# Side-chain substitutions in a nanobody designed against a bacterial mRNA interferase

The target is a bacterial mRNA interferase.

Target sequence: MLTLNHGEVWLANLNPGRGTEPGKTRPVLIVQSQALLDAGHPSTLVLPLTTKLIEDAEPLRLRLPAQDQLEQVSDVLVDQLRAVDNRRLIGQALATCDAEFMRRVYAALCEVMDVPNVA

Starting nanobody, numbered sequentially along the chain: EVQLLESGGGLVQPGGSLRLSCAASGRTDSIIIMAWFRQAPGKERELVSEIFINGFKDYADSVKGRFTISRDNSKNTLYLQMNSLKPEDTAVYYCNAESARGQIFDNYWGQGTLVTVSS

This is the structural model for those sequences.
């Protein structure tokens, strides 16, 4: 049974591109509420990661240090929020982001969506 | 490195069946997804079916119910059982494997095997 938790980083095979290429596999950060994850919602909201780093790009990007099984420093692509089918999540969690980092993710998401940041 | 060798293509009448095989060799322990693509004359290559290391299988709408993907992990061999074949299924069929080593992702392709469905 696959157990998904808010704030975890997983490998995901994102949907095939234009049908002429294999789908892209990359790490993604789970930002879906734990209540939906615990209820078994079949898709999960995620933010992709990239190792192609860009400096001074907040709030569009947040720098995530290498940690746990995530072996390379990455940028979280805040402006690329998407849903993935849970069956496309591969293996197990590579890392778990702490509460402080997740608060920065929430603030960045609110800013890019033009939503007032609420506690 | 992963090498892929397809077999099983040929000429078949409409309504007939064929079974394609793809033997994988080399560093097969890093493979996370295997897939079949096809390319008909004058068309772009398209995804036919894929199977994830977790057992998830997916199919193009045009082949659902007629084609079955499977993998024998003990033989590192991917199969595509094609039933109720139609002239529209005529194409070169390619085996594809995606490997993951940490955050390094590679795709490998076979040479292709021709399937011709005609009267």
């Amino acid at each position: 049974m696959l157990t998904l938790n808010h704030g975890e980083v997983w490998l995901a095979n994102l949907n095939p591109g234009r049908g002429t290429e294999p789908g892209k596999t990359r790490p993604v950060l789970i930002v879906q509420s734990q209540a939906l994850l615990d209820a078994g919602h079949p898709s999960t909201l995620v933010l992709p990661l990239t190792t192609k780093l860009i400096e001074d790009a907040e709030p569009l990007r947040l720098r995530l240090p290498a940690q746990d099984q995530l072996e390379q420093v990455s940028d979280v692509l805040v402006d690329q929020l998407r849903a993935v089918d849970n069956r496309r999540l591969i293996g197990q969690a590579l890392a778990t982001c702490d509460a402080e980092f997740m608060r920065r993710v929430y603030a960045a998401l609110c800013e890019v969506m033009d939503v007032p940041n609420v506690a | 490195e992963v090498q892929l060798l397809e077999s099983g293509g040929g000429l078949v009448q409409p309504g007939g069946s064929l079974r394609l095989s793809c033997a994988a060799s080399g560093r097969t322990d890093s493979i996370i997804i295997m897939a079949w693509f096809r390319q008909a004359p004058g068309k772009e290559r398209e995804l036919v079916s894929e199977i994830f290391i977790n057992g998830f299988k997916d199919y193009a709408d045009s082949v659902k119910g007629r084609f079955t993907i499977s993998r024998d992990n003990s033989k590192n061999t991917l199969y595509l059982q094609m039933n109720s074949l139609k002239p529209e299924d005529t194409a070169v069929y390619y085996c594809n494997a995606e490997s993951a080593r940490g955050q390094i992702f590679d795709n490998y392709w076979g040479q292709g095997t021709l399937v011709t469905v005609s009267s």

Every structure and binding outcome described here is a computational prediction, not a measurement.

## Candidate 1

G102→R and F105→V alter CDR3, where G102 makes no steady contact and F105 rests against target L11, T25 and R26. Predicted binding is stronger than for the starting design, and both substitutions are kept. R102 forms a salt bridge with target E71 and a hydrogen bond with Q69, while V105 retains target L11 and T25. Charge pairing plausibly helps, although the individual effects are not separated.

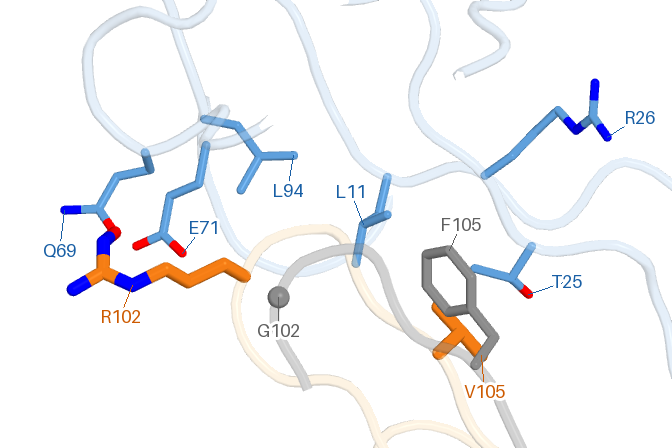
G102→R and F105→V near target L11, T25, Q69 and E71, with old side chains gray, new ones orange and target residues blue. Each close-up shows one of several predicted models, with close polar atoms joined by dashes; only those that persist from model to model count as bonds in the text.

## Candidate 2

F52→V and D58→G in CDR2 accompany A100→S in CDR3. F52 packs against target N13, R88 and I90, D58 forms a salt bridge with target R88, and A100 grazes target L11. The combination is predicted to be severely damaging, and no reliable complex emerges. Removing both an aromatic ring and a countercharge from around target R88 is a likely cause.

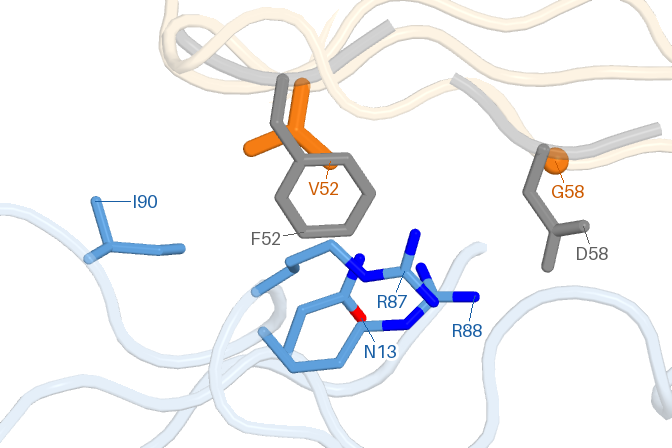
F52→V and D58→G near target N13, R87, R88 and I90.

## Candidate 3

F56→W enlarges a CDR2 ring lying against target R87 and R88, and N96→P replaces a CDR3 residue that skims target P22. The calculation disfavors the pair. W56 keeps both arginines, P96 packs on target P22, and binder E98 gains a hydrogen bond to the target G23 backbone. These contacts do not explain the decline, though proline might strain the base of the loop.

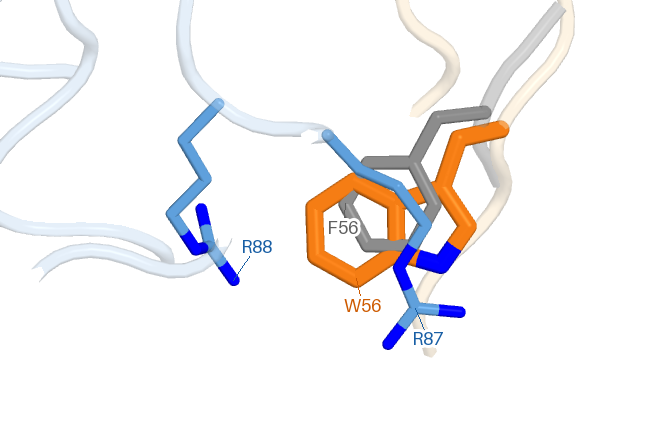
F56→W beside target R87 and R88.

## Candidate 4

I33→R changes a CDR1 residue touching target N13 and I90, while F56→I removes the ring beside target R87 and R88. Predicted binding is much weaker, with no dependable placement of the nanobody. A positive charge may be unwelcome near this arginine-bearing surface, and isoleucine lacks a flat face to lay against arginine.

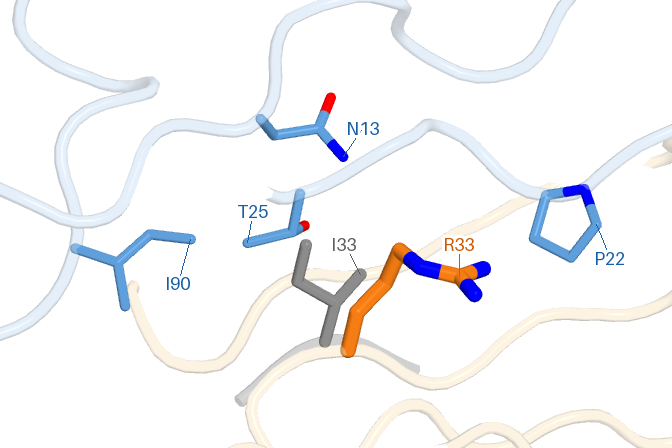
I33→R near target N13, P22, T25 and I90.

## Candidate 5

F52→I replaces the ring contacting target N13, R88 and I90, and I104→V shortens a CDR3 residue that brushes target Q72. Both are predicted to be tolerated, but they bring no clear gain and are not kept. I52 loses target N13 yet holds R88 and I90, and V104 remains peripheral. A sizeable aliphatic side chain apparently suffices at binder position 52.

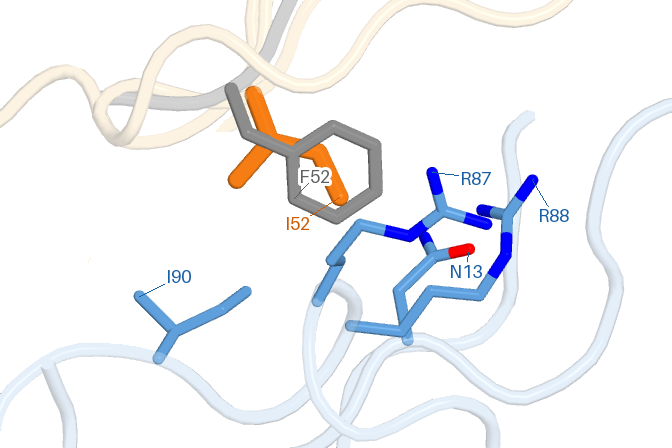
F52→I near target N13, R87, R88 and I90.

## Candidate 6

This candidate combines I32→Y in CDR1 with D58→E and R102→H. I32 touches target I90, D58 pairs with target R88, and R102 engages target Q69 and E71. It is far inferior by the score. Y32 and E58 preserve their predecessors' contacts, but H102 keeps only target Q69, and binder I33 and F52 lose target I90. The missing salt bridge to target E71 and looser hydrophobic packing could both contribute.

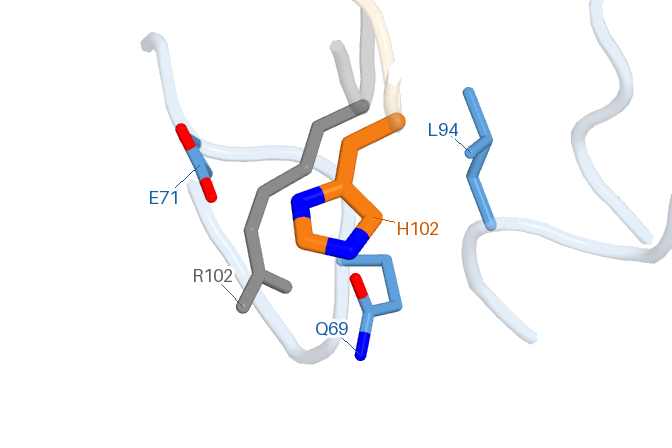
R102→H near target Q69, E71 and L94.

## Candidate 7

I32→W and N96→W place tryptophans where the old residues touch target I90 and graze target P22, respectively. The pair is expected to reduce affinity. W32 spreads across target N13, T25 and I90, and W96 packs on target P22. However, binder I33 loses target I90 and R102 no longer packs on target E71, suggesting that the added bulk displaces existing contacts.

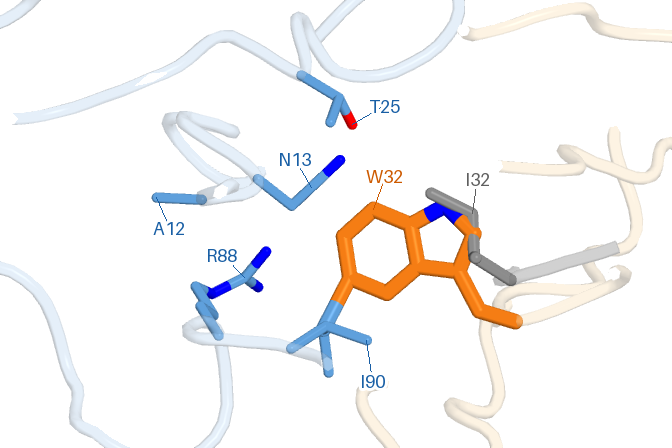
I32→W near target N13, T25 and I90.

## Candidate 8

I32→Y, at the contact with target I90, is paired with Q103→P in CDR3. Q103 lies against target L70 and Q72 and hydrogen-bonds to the E71 backbone. The calculation strongly disfavors this candidate and finds no convincing binding mode. Proline cannot donate a hydrogen bond and may distort the loop, though the tyrosine could share responsibility.

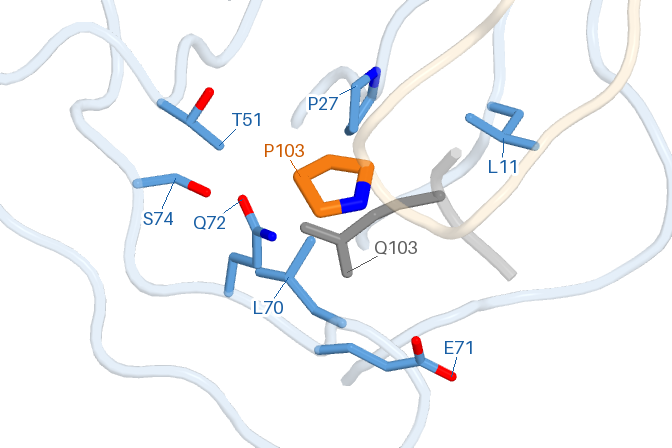
Q103→P near target L70, E71 and Q72.

## Candidate 9

F56→L and D58→Q alter the packing on target R87 and R88 and the salt bridge to R88, while R102→G removes the partner of target Q69 and E71. Predicted binding is weaker. L56 retains only target R87, Q58 offers target R88 a neutral hydrogen bond, and G102 makes only glancing contact. Binder E50 also loses its salt bridge to target R88, so diminished charge pairing is a likely explanation.

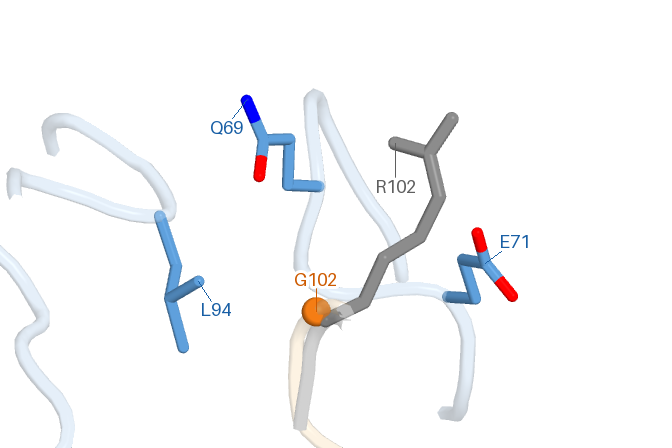
R102→G near target Q69, E71 and L94.

## Candidate 10

I104→F is the sole substitution, at a position that only brushes target Q72. It is expected to enhance affinity and joins the best design so far. F104 packs against target E71 and Q72. The broad ring probably covers the aliphatic portions of these polar side chains, which isoleucine scarcely reaches.

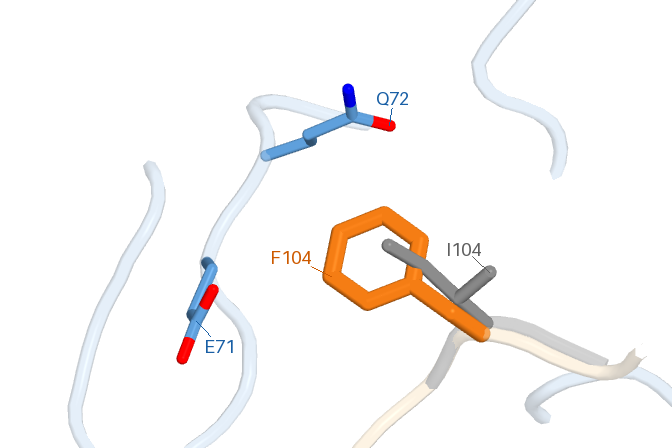
I104→F beside target E71 and Q72.

## Candidate 11

I53→E and N54→S in CDR2 accompany E98→Q in CDR3. I53 grazes target I90, N54 hydrogen-bonds to the target R87 backbone, and E98 hydrogen-bonds to target T25. The candidate is superior by the score, and all three substitutions are carried forward. E53 stays peripheral and S54 has no steady contact, while Q98 keeps target T25 and adds a hydrogen bond to the G23 backbone. An amide that can both donate and accept may suit this site, but its contribution is not isolated.

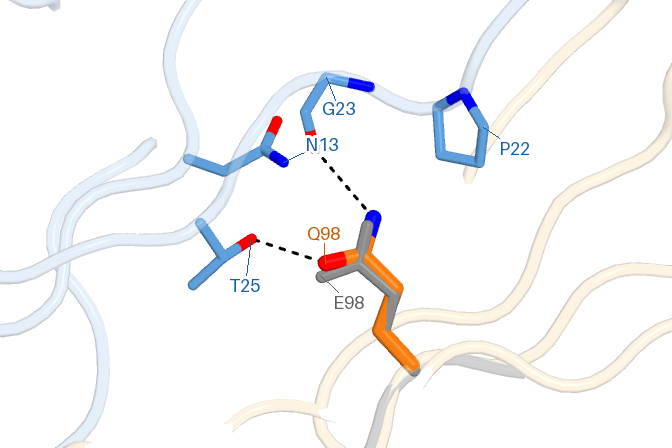
E98→Q near target N13, P22, G23 and T25.

## Candidate 12

I32→L and N96→D change residues that, in the best design so far, pack on target I90 and P22, respectively. Together they are predicted to be damaging. L32 maintains its contact, whereas D96 only skims target P22. A carboxylate may be poorly suited to lying beside the nonpolar proline ring.

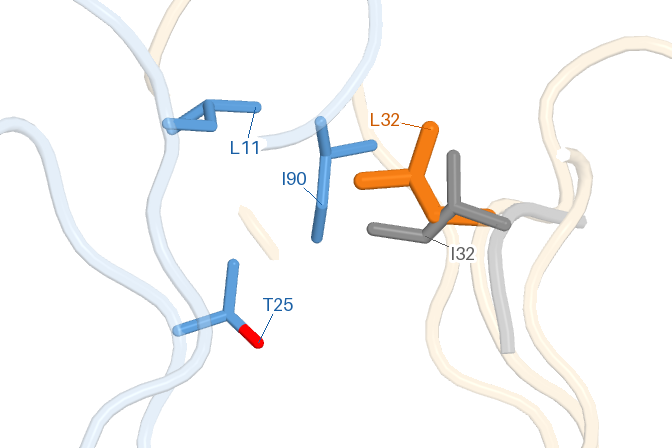
I32→L near target L11, T25 and I90.

## Candidate 13

V105→W enlarges the residue seated against target L11 and T25. Predicted binding is far weaker. W105 leaves target L11, packs on K24 and T25, and hydrogen-bonds to the T25 backbone. Elsewhere, binder I33 loses target I90 and F56 loses target R88. The indole seems too large to fit without shifting the nanobody.

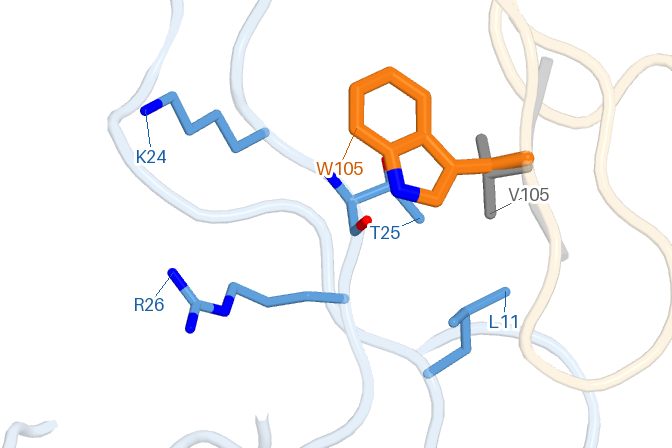
V105→W near target L11, K24, T25 and R26.

## Candidate 14

A100→N and V105→L lengthen residues beside target L11, which A100 grazes and V105 contacts along with target T25. The pair is expected to reduce affinity sharply. N100 now packs on target L11, while L105 keeps only target T25. Packing also disappears between binder I33, R102 and F104 and target I90, Q69 and E71, respectively. Crowding near target L11 may unseat the loop.

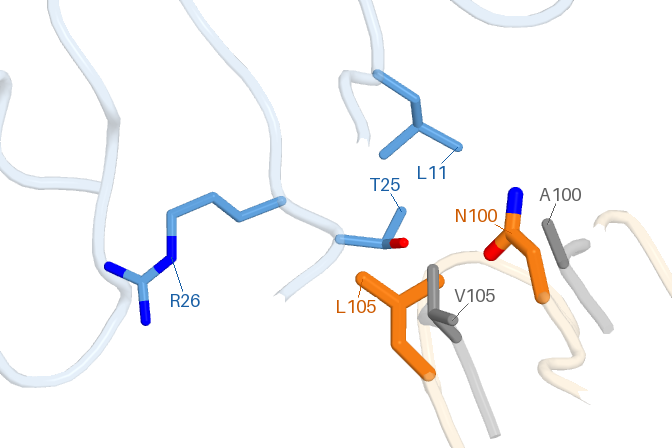
A100→N and V105→L near target L11, T25 and R26.

## Candidate 15

I33→P replaces the residue against target N13 and I90, and F56→Y adds a hydroxyl to the ring on target R87 and R88. The result is greatly inferior by the score. P33 only brushes target N13, and Y56 retains only target R87. Reduced packing on target I90 and R88 probably matters, and proline may also reshape CDR1.

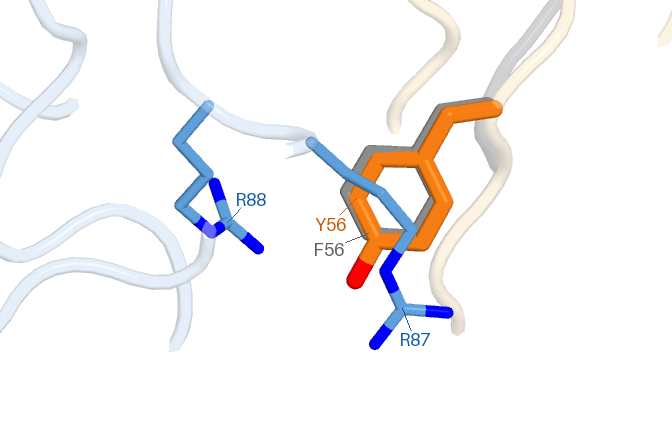
F56→Y beside target R87 and R88.

## Candidate 16

F56→L, against target R87 and R88, accompanies Q98→H, where glutamine hydrogen-bonds to target T25 and the G23 backbone. The calculation heavily disfavors the combination. L56 still touches both arginines, but H98 trades its predecessor's hydrogen bonds for packing on target P22. The rigid imidazole may be unable to reach the same polar partners.

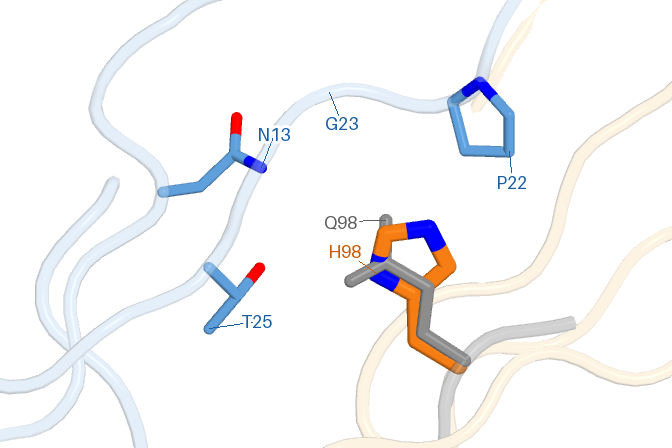
Q98→H near target N13, P22, G23 and T25.

## Candidate 17

F56→L, N96→Q and Q103→P are combined. F56 contacts target R87 and R88, N96 contacts target P22, and Q103 engages target L70 and the E71 backbone. The set is predicted to be highly damaging and yields no trustworthy complex. This echoes candidate 8 and casts suspicion on proline at binder position 103, although it is never tested alone.

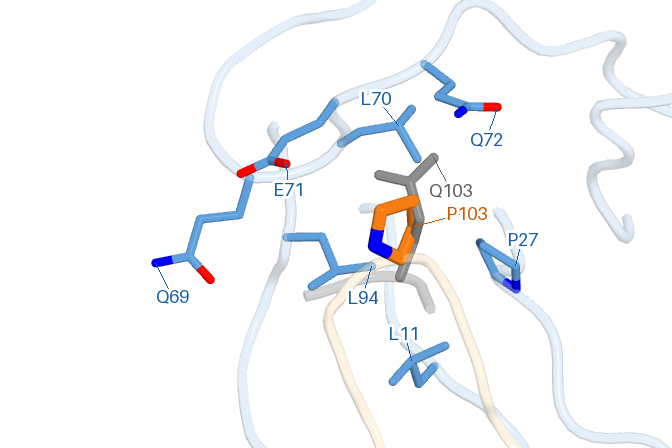
Q103→P near target Q69, L70, E71 and Q72.

## Candidate 18

A100→V alone enlarges the residue that grazes target L11. Predicted binding is weaker. V100 packs on target L11, but binder V105 loses that contact and I33 loses target I90. The branched side chain appears to compete with V105 for limited space.

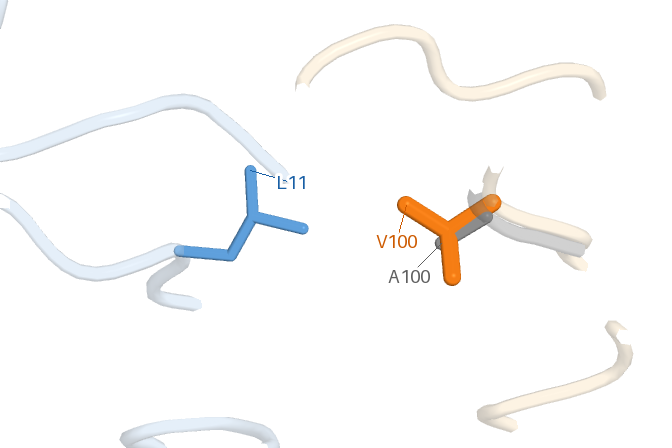
A100→V beside target L11.

## The resulting design and the target's preferences

The best design overall is candidate 11, carrying I53→E, N54→S, E98→Q, G102→R, I104→F and F105→V. Its interface is modelled with confidence, and its predicted binding is much stronger than that of the starting nanobody.

Final sequence: EVQLLESGGGLVQPGGSLRLSCAASGRTDSIIIMAWFRQAPGKERELVSEIFESGFKDYADSVKGRFTISRDNSKNTLYLQMNSLKPEDTAVYYCNAQSARRQFVDNYWGQGTLVTVSS

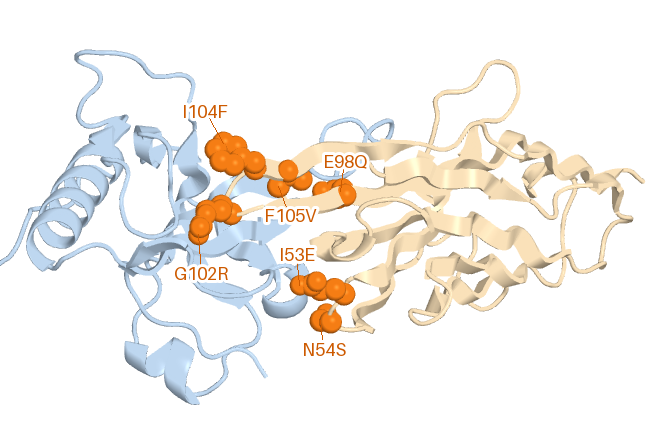
The whole final complex, with the target pale blue, the binder pale orange and side chains that differ from the start as orange spheres.

The predictions favor acidic binder E50 and D58 around target R88, with F56 against target R87 and R88. Target I90 suits moderately sized hydrophobic residues: isoleucine at binder positions 32 and 33, and phenylalanine or isoleucine at 52. Target P22 is covered by binder N96, N107 and the framework aromatics F37 and W109.

In CDR3, the calculations favor designs with Q98 hydrogen-bonding to target G23 and T25, and with basic R102, polar Q103 and aromatic F104 along target Q69 to Q72. Beside target L11, compact A100 and V105 are preferred.

The predictions argue against added bulk at binder positions 100 and 105, even when it creates new contacts. Less certainly, because these substitutions occur only in combinations, they also disfavor large aromatics at 32, proline at 33 or 103, replacement of F56 or N96, and loss of the salt bridges to target E71 and R88.